# Redesigning a minibinder against a SpoIIAA-like protein

The target was a SpoIIAA-like protein from Halorientalis.

Target sequence: MTEELFYLDGACSARWDDRADAVVVEWQNDVGGETYRDCMERTLDAIVDRGATKLLTDSRKQGSMSEADQTWTVEDWEPRAIDAGLGYIAVVYPTDRTARTTVDMSARMRPHTDLDRVFTEDVEEAHNWLRTK

Starting binder: SDDEDEEEEIEEMMEEMFEMFEELQEAVKENPDPDREEQMKEFRKQMKIVMQLFIKILKAADNGDDEDLDELVEKFKKYFKRFKEFVEEVIKQ

All structures and binding outcomes here were computed rather than measured, so they may be mistaken.

## Round 1: Positions 47, 48 and 58

The binder received glycine in place of Met47, phenylalanine in place of Lys48 and methionine in place of Leu58. It came out ahead in the prediction and replaced the starting design as the reference, the best design so far.

Lys48 had only grazed the target, whereas Phe48 lay against its Glu67, Gln70, Thr71 and Met109. Gly47 gave up most contact with target Met109, and Met58 extended from target Thr101 to Arg97 and Thr98. Broader packing probably helped, though no single change could be credited.

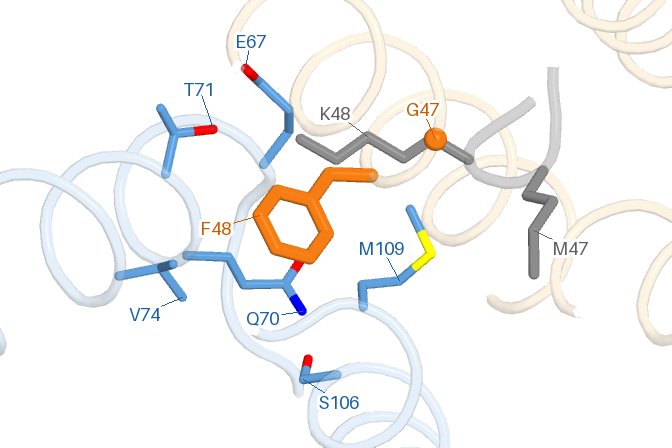
Phenylalanine in place of Lys48 and glycine in place of Met47 near target Glu67, Gln70, Thr71 and Met109, with old side chains gray, new ones orange and target residues blue. In every panel, a dashed line is a polar contact in that particular model; the discussion ignores those that don't recur across predictions.

## Round 2: Positions 49 and 72

With valine in place of Ile49 and alanine in place of Leu72, the binder ranked better, and both changes were kept. Val49 settled against target Glu67, which isoleucine had merely brushed. Position 72, on the binder's third helix, made no lasting target contact either way, so its part was unclear.

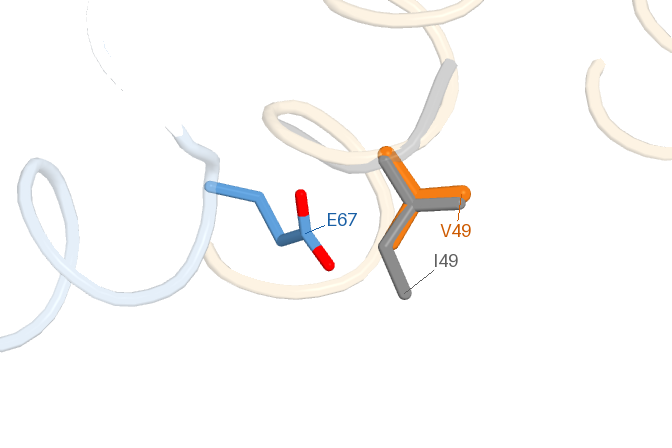
Valine in place of Ile49, beside target Glu67.

## Round 3: Positions 25, 48 and 58

Lysine in place of Gln25, tyrosine in place of Phe48 and leucine in place of Met58 made a far poorer predicted binder. Tyr48 lost phenylalanine's contact with target Val74, and Leu58 withdrew from target Thr98 and Thr101. Lys25 traded a hydrogen bond to the target's backbone at His112 for bonds at Arg108 and Arg110. Thinner packing may have been the cost.

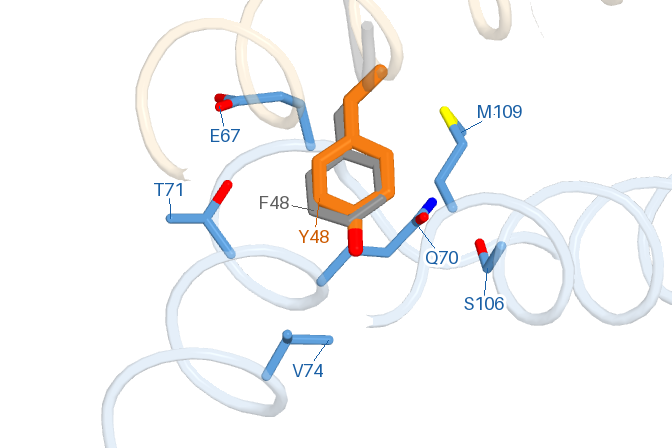
Tyrosine in place of Phe48, among target Glu67, Gln70, Thr71, Val74 and Met109.

## Round 4: Positions 17, 51 and 58

This design had lysine in place of Met17, aspartate in place of Met51 and leucine in place of Met58, and it fell behind the reference in the prediction. Lys17 loosened from target Met109, Asp51 kept target Met105 but lost Ser106, and Leu58 again made little contact. Charged groups are costly to bury against methionines, which may have contributed.

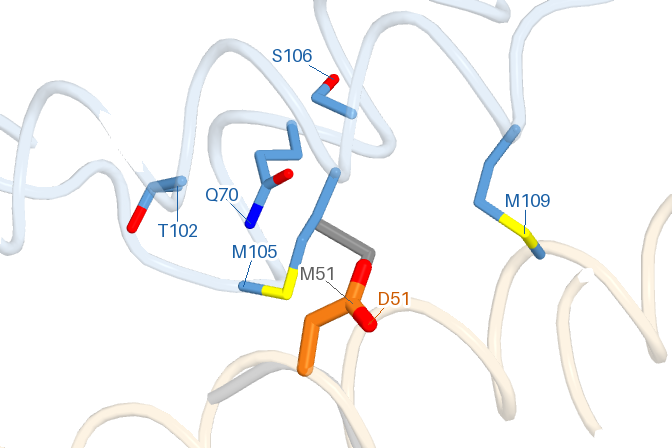
Aspartate in place of Met51, near target Met105, Ser106 and Met109.

## Round 5: Position 22

Glutamine in place of Glu22 left the ranking about level, and the reference stayed. The glutamate, on the binder's first helix, had only skimmed target His112, and glutamine made no lasting contact. There seemed to be little to lose here.

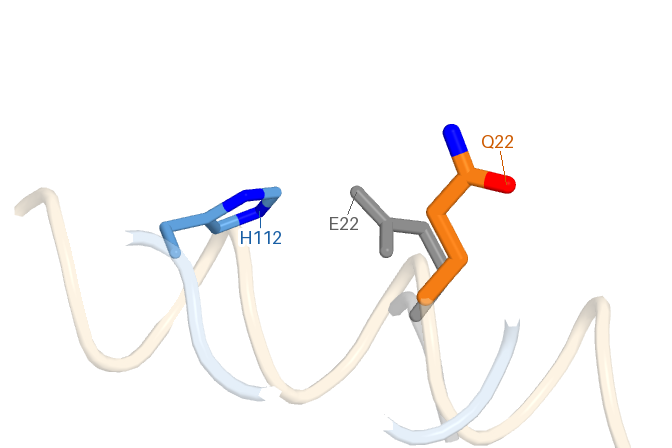
Glutamine in place of Glu22, near target His112.

## Round 6: Positions 18, 25 and 48

The binder ranked far worse with arginine in place of Phe18, serine in place of Gln25 and methionine in place of Phe48. Phe18 had rested on target Met105, Arg108 and Met109. Arg18 formed a salt bridge with target Asp104, but lost Met109 and brought its positive charge close to Arg108.

Ser25 let go of target His112, while Met48 held only Glu67 and Gln70. The whole binder shifted on the target, perhaps because several anchors weakened at once.

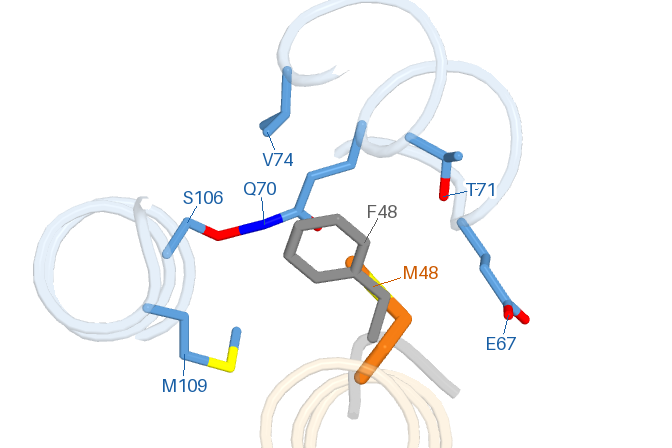
Methionine in place of Phe48, near target Glu67, Gln70, Thr71, Val74 and Met109.

## Round 7: Position 41

Glutamate in place of Lys41 put the design far behind in the prediction. The lysine had lain against target Glu75, so the change set two negative charges side by side. Repulsion was the likely cause, and binder Gln25 also lost its hold on target His112.

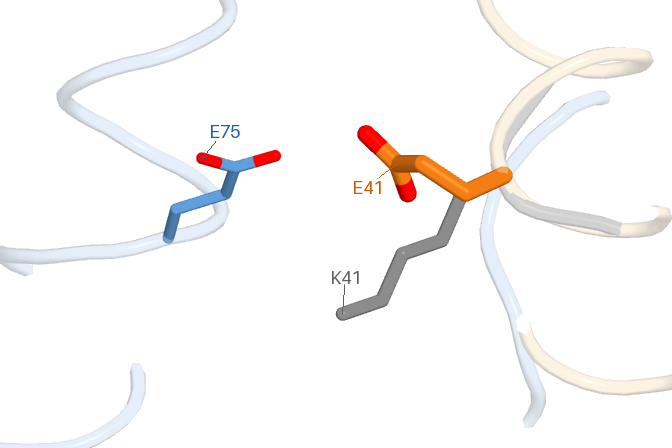
Glutamate in place of Lys41 beside target Glu75, with the old binder laid onto the new pose.

## Round 8: Positions 44, 49 and 59

Tyrosine in place of Arg44, histidine in place of Val49 and histidine in place of Lys59 gave a much poorer predicted binder. Arg44 had formed a salt bridge with target Glu75 and a hydrogen bond to the backbone of Met109, while Tyr44 simply leaned on target Arg110. His49 left target Glu67, and His59 gained a hydrogen bond to target Thr98. Losing the arginine's network was a plausible cause, though it was not tested alone.

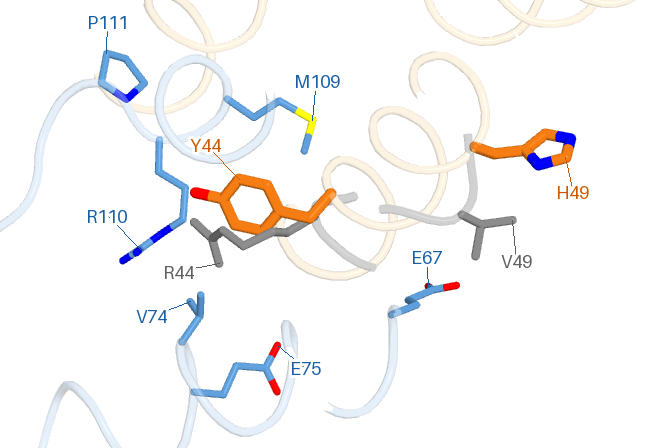
Tyrosine in place of Arg44 and histidine in place of Val49, with target Glu67, Glu75, Met109 and Arg110.

## Round 9: Position 26

With glutamine in place of Glu26, the design ranked about the same and was not kept. Both side chains made only glancing contact with target His112. Neighboring Gln25 gained a hydrogen bond to that histidine, without evident benefit.

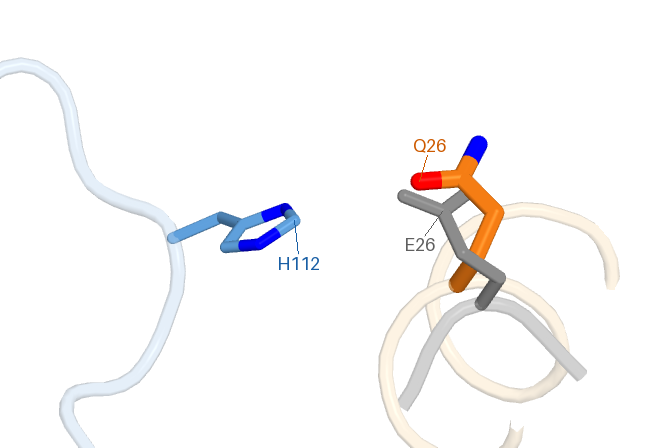
Glutamine in place of Glu26, near target His112.

## Round 10: Position 48

Glutamate in place of Phe48 ranked far worse. It hydrogen-bonded to target Gln70 but gave up Thr71, Val74 and Met109, and placed an acid beside Glu67. Binder Arg44 also lost its grip on target Met109. This isolated change suggested that the site needed a broad nonpolar side chain more than a hydrogen bond.

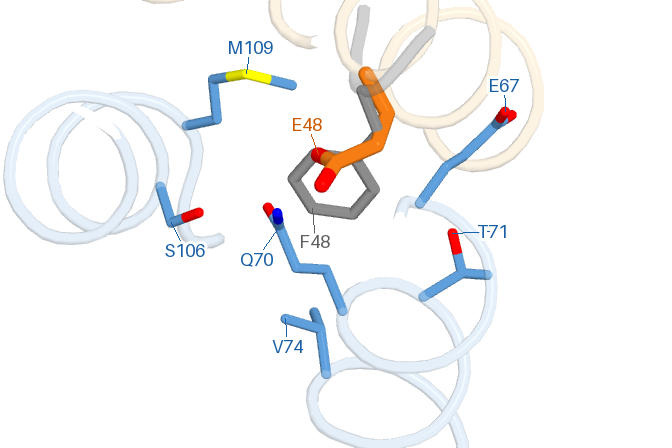
Glutamate in place of Phe48, among target Glu67, Gln70, Thr71, Val74 and Met109.

## Round 11: Position 51

Isoleucine in place of Met51 produced a better predicted binder, which became the reference. Ile51 kept target Met105 and released Ser106, which binder Phe48 picked up, while binder Phe43 reached target Met109. The shorter, branched side chain may have let its neighbors pack more closely. Aspartate had also kept only Met105, hinting that staying nonpolar mattered.

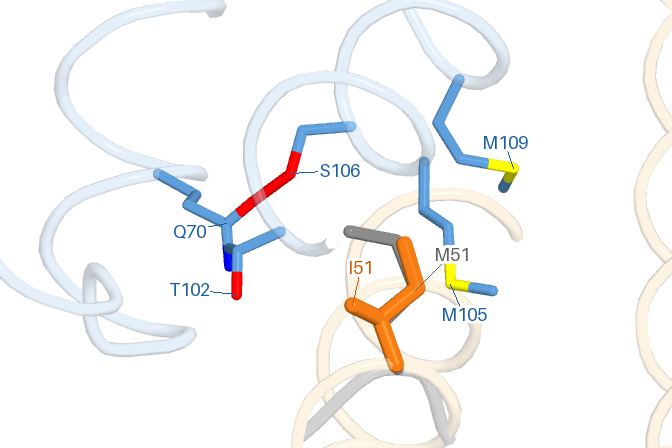
Isoleucine in place of Met51, near target Met105, Ser106 and Met109.

## Round 12: Positions 21 and 55

Histidine in place of Phe21 and alanine in place of Ile55 came out roughly even in the prediction, so neither was kept. His21 stayed on target Met109 and exchanged packing on Arg110 for hydrogen bonds to the backbone of Arg108 and Met109. Ala55 gave up isoleucine's packing on target Thr98 and Thr101. Gains and losses may have balanced.

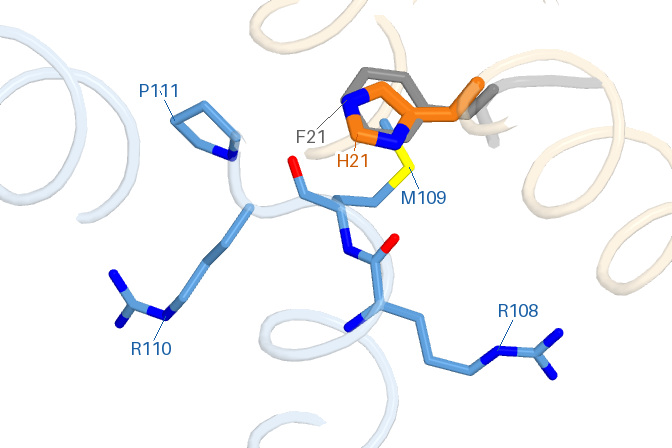
Histidine in place of Phe21, beside target Arg108, Met109 and Arg110.

## Round 13: Positions 22, 55 and 58

Glutamine in place of Glu22, glutamine in place of Ile55 and arginine in place of Met58 left the design far behind in the prediction. The change at 22 had been neutral alone, and Gln55 found hydrogen bonds to target Thr98 and Thr102. Arg58 replaced methionine's packing with a positive charge close to target Arg97. That made it the likeliest culprit, although burying a polar Gln55 could also have hurt.

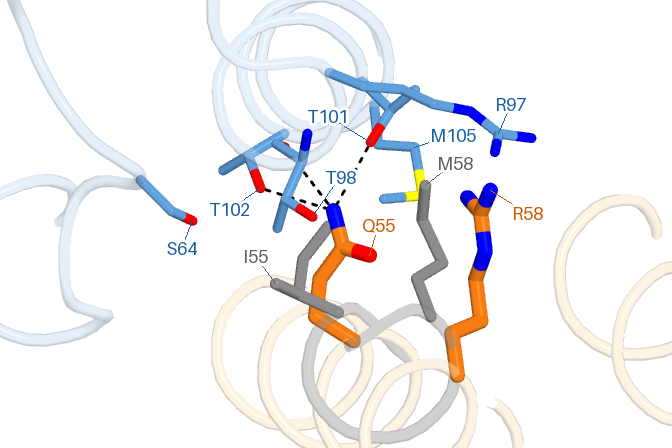
Glutamine in place of Ile55 and arginine in place of Met58, near target Arg97, Thr98, Thr101 and Thr102.

## Round 14: Position 2

Lysine in place of Asp2 made no real difference to the ranking, and the reference stood. Neither residue, at the start of the binder's first helix, made lasting contact with the target, which probably explains why reversing the charge mattered so little.

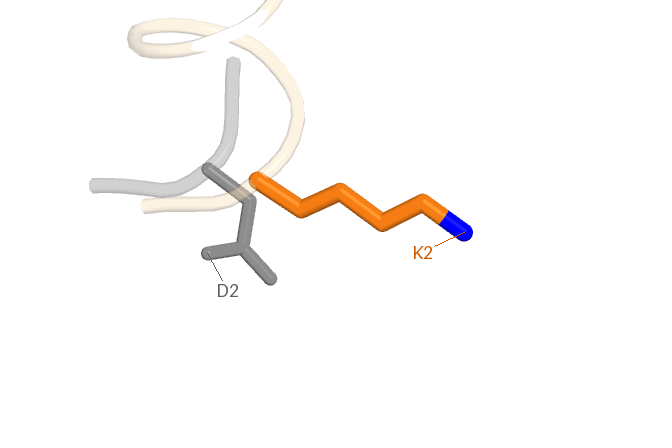
Lysine in place of Asp2, with no target residue close enough to be drawn.

## Round 15: Positions 45 and 55

The design with arginine in place of Lys45 and alanine in place of Ile55 ranked level with the reference and was set aside. Arg45 moved from target Thr71 to a salt bridge with Glu67, while binder Arg44 lost its bridge to target Glu75. Ala55 again made only faint contacts, suggesting that isoleucine's bulk was dispensable.

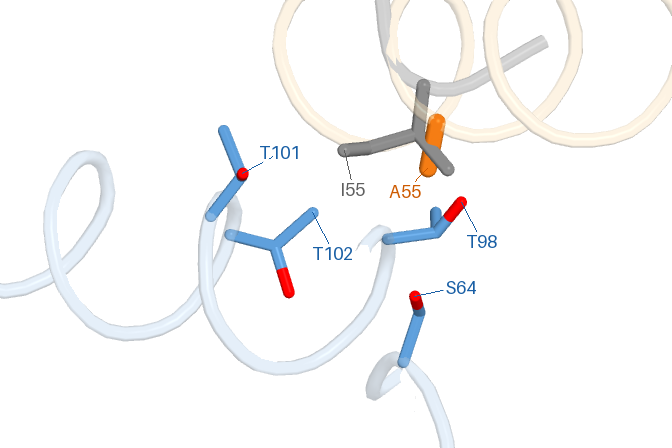
Alanine in place of Ile55, near target Ser64, Thr98, Thr101 and Thr102.

## Round 16: Position 45

On its own, arginine in place of Lys45 was about as good a predicted binder as the reference, and it was not kept. It retained target Thr71 and added a salt bridge to Glu75. Binder Lys41 and Arg44 already met that glutamate in the reference, so another positive partner may have added little.

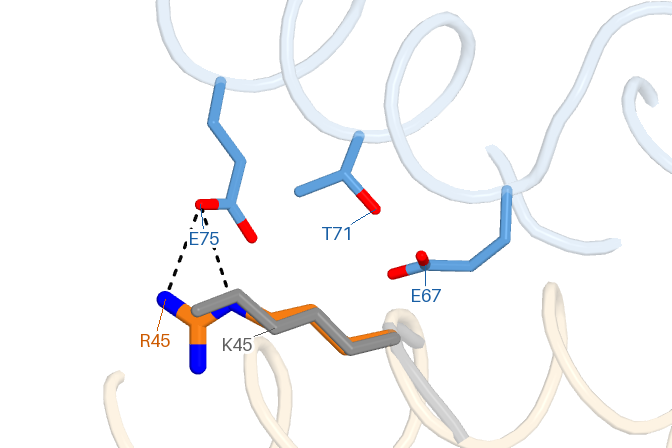
Arginine in place of Lys45, near target Glu67, Thr71 and Glu75.

## What the predictions favor

The best design came from round 11. It carried Gly47, Phe48, Val49, Ile51, Met58 and Ala72, and ranked far better than the start, with a confidently predicted interface.

Final binder: SDDEDEEEEIEEMMEEMFEMFEELQEAVKENPDPDREEQMKEFRKQGFVVIQLFIKIMKAADNGDDEDLDEAVEKFKKYFKRFKEFVEEVIKQ

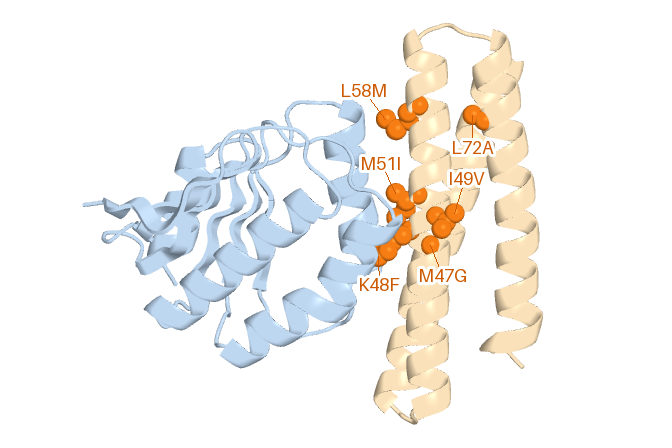
The final complex, with the target pale blue, the binder pale orange and side chains that differ from the start as orange spheres.

The predictions favored nonpolar cover for target Met105 and Met109, supplied by binder Phe18, Phe21, Phe43, Ile51 and Phe54. At binder position 48 they favored phenylalanine, spanning from target Glu67 across Val74 to Met109. Designs with tyrosine, methionine or glutamate there all ranked far worse, though only glutamate was tested alone. Isoleucine beat methionine at 51, and, on evidence from combined changes, valine suited 49 and methionine suited 58.

Around this core, the favored design matched the target's charges: binder Lys41 and Arg44 met target Glu75, Glu15 met Arg108, and Asp62 met Arg97. Binder Gln25 hydrogen-bonded to the target's loop at Arg110 and His112. Binder positions 2, 22, 26 and 45 tolerated the changes tried, as did histidine at 21 and alanine at 55 in combined changes.

The predictions argued against an acid facing target Glu75, probably against arginine beside target Arg97 or Arg108, and against trading broad nonpolar packing for a charged side chain, even one that gains a hydrogen bond.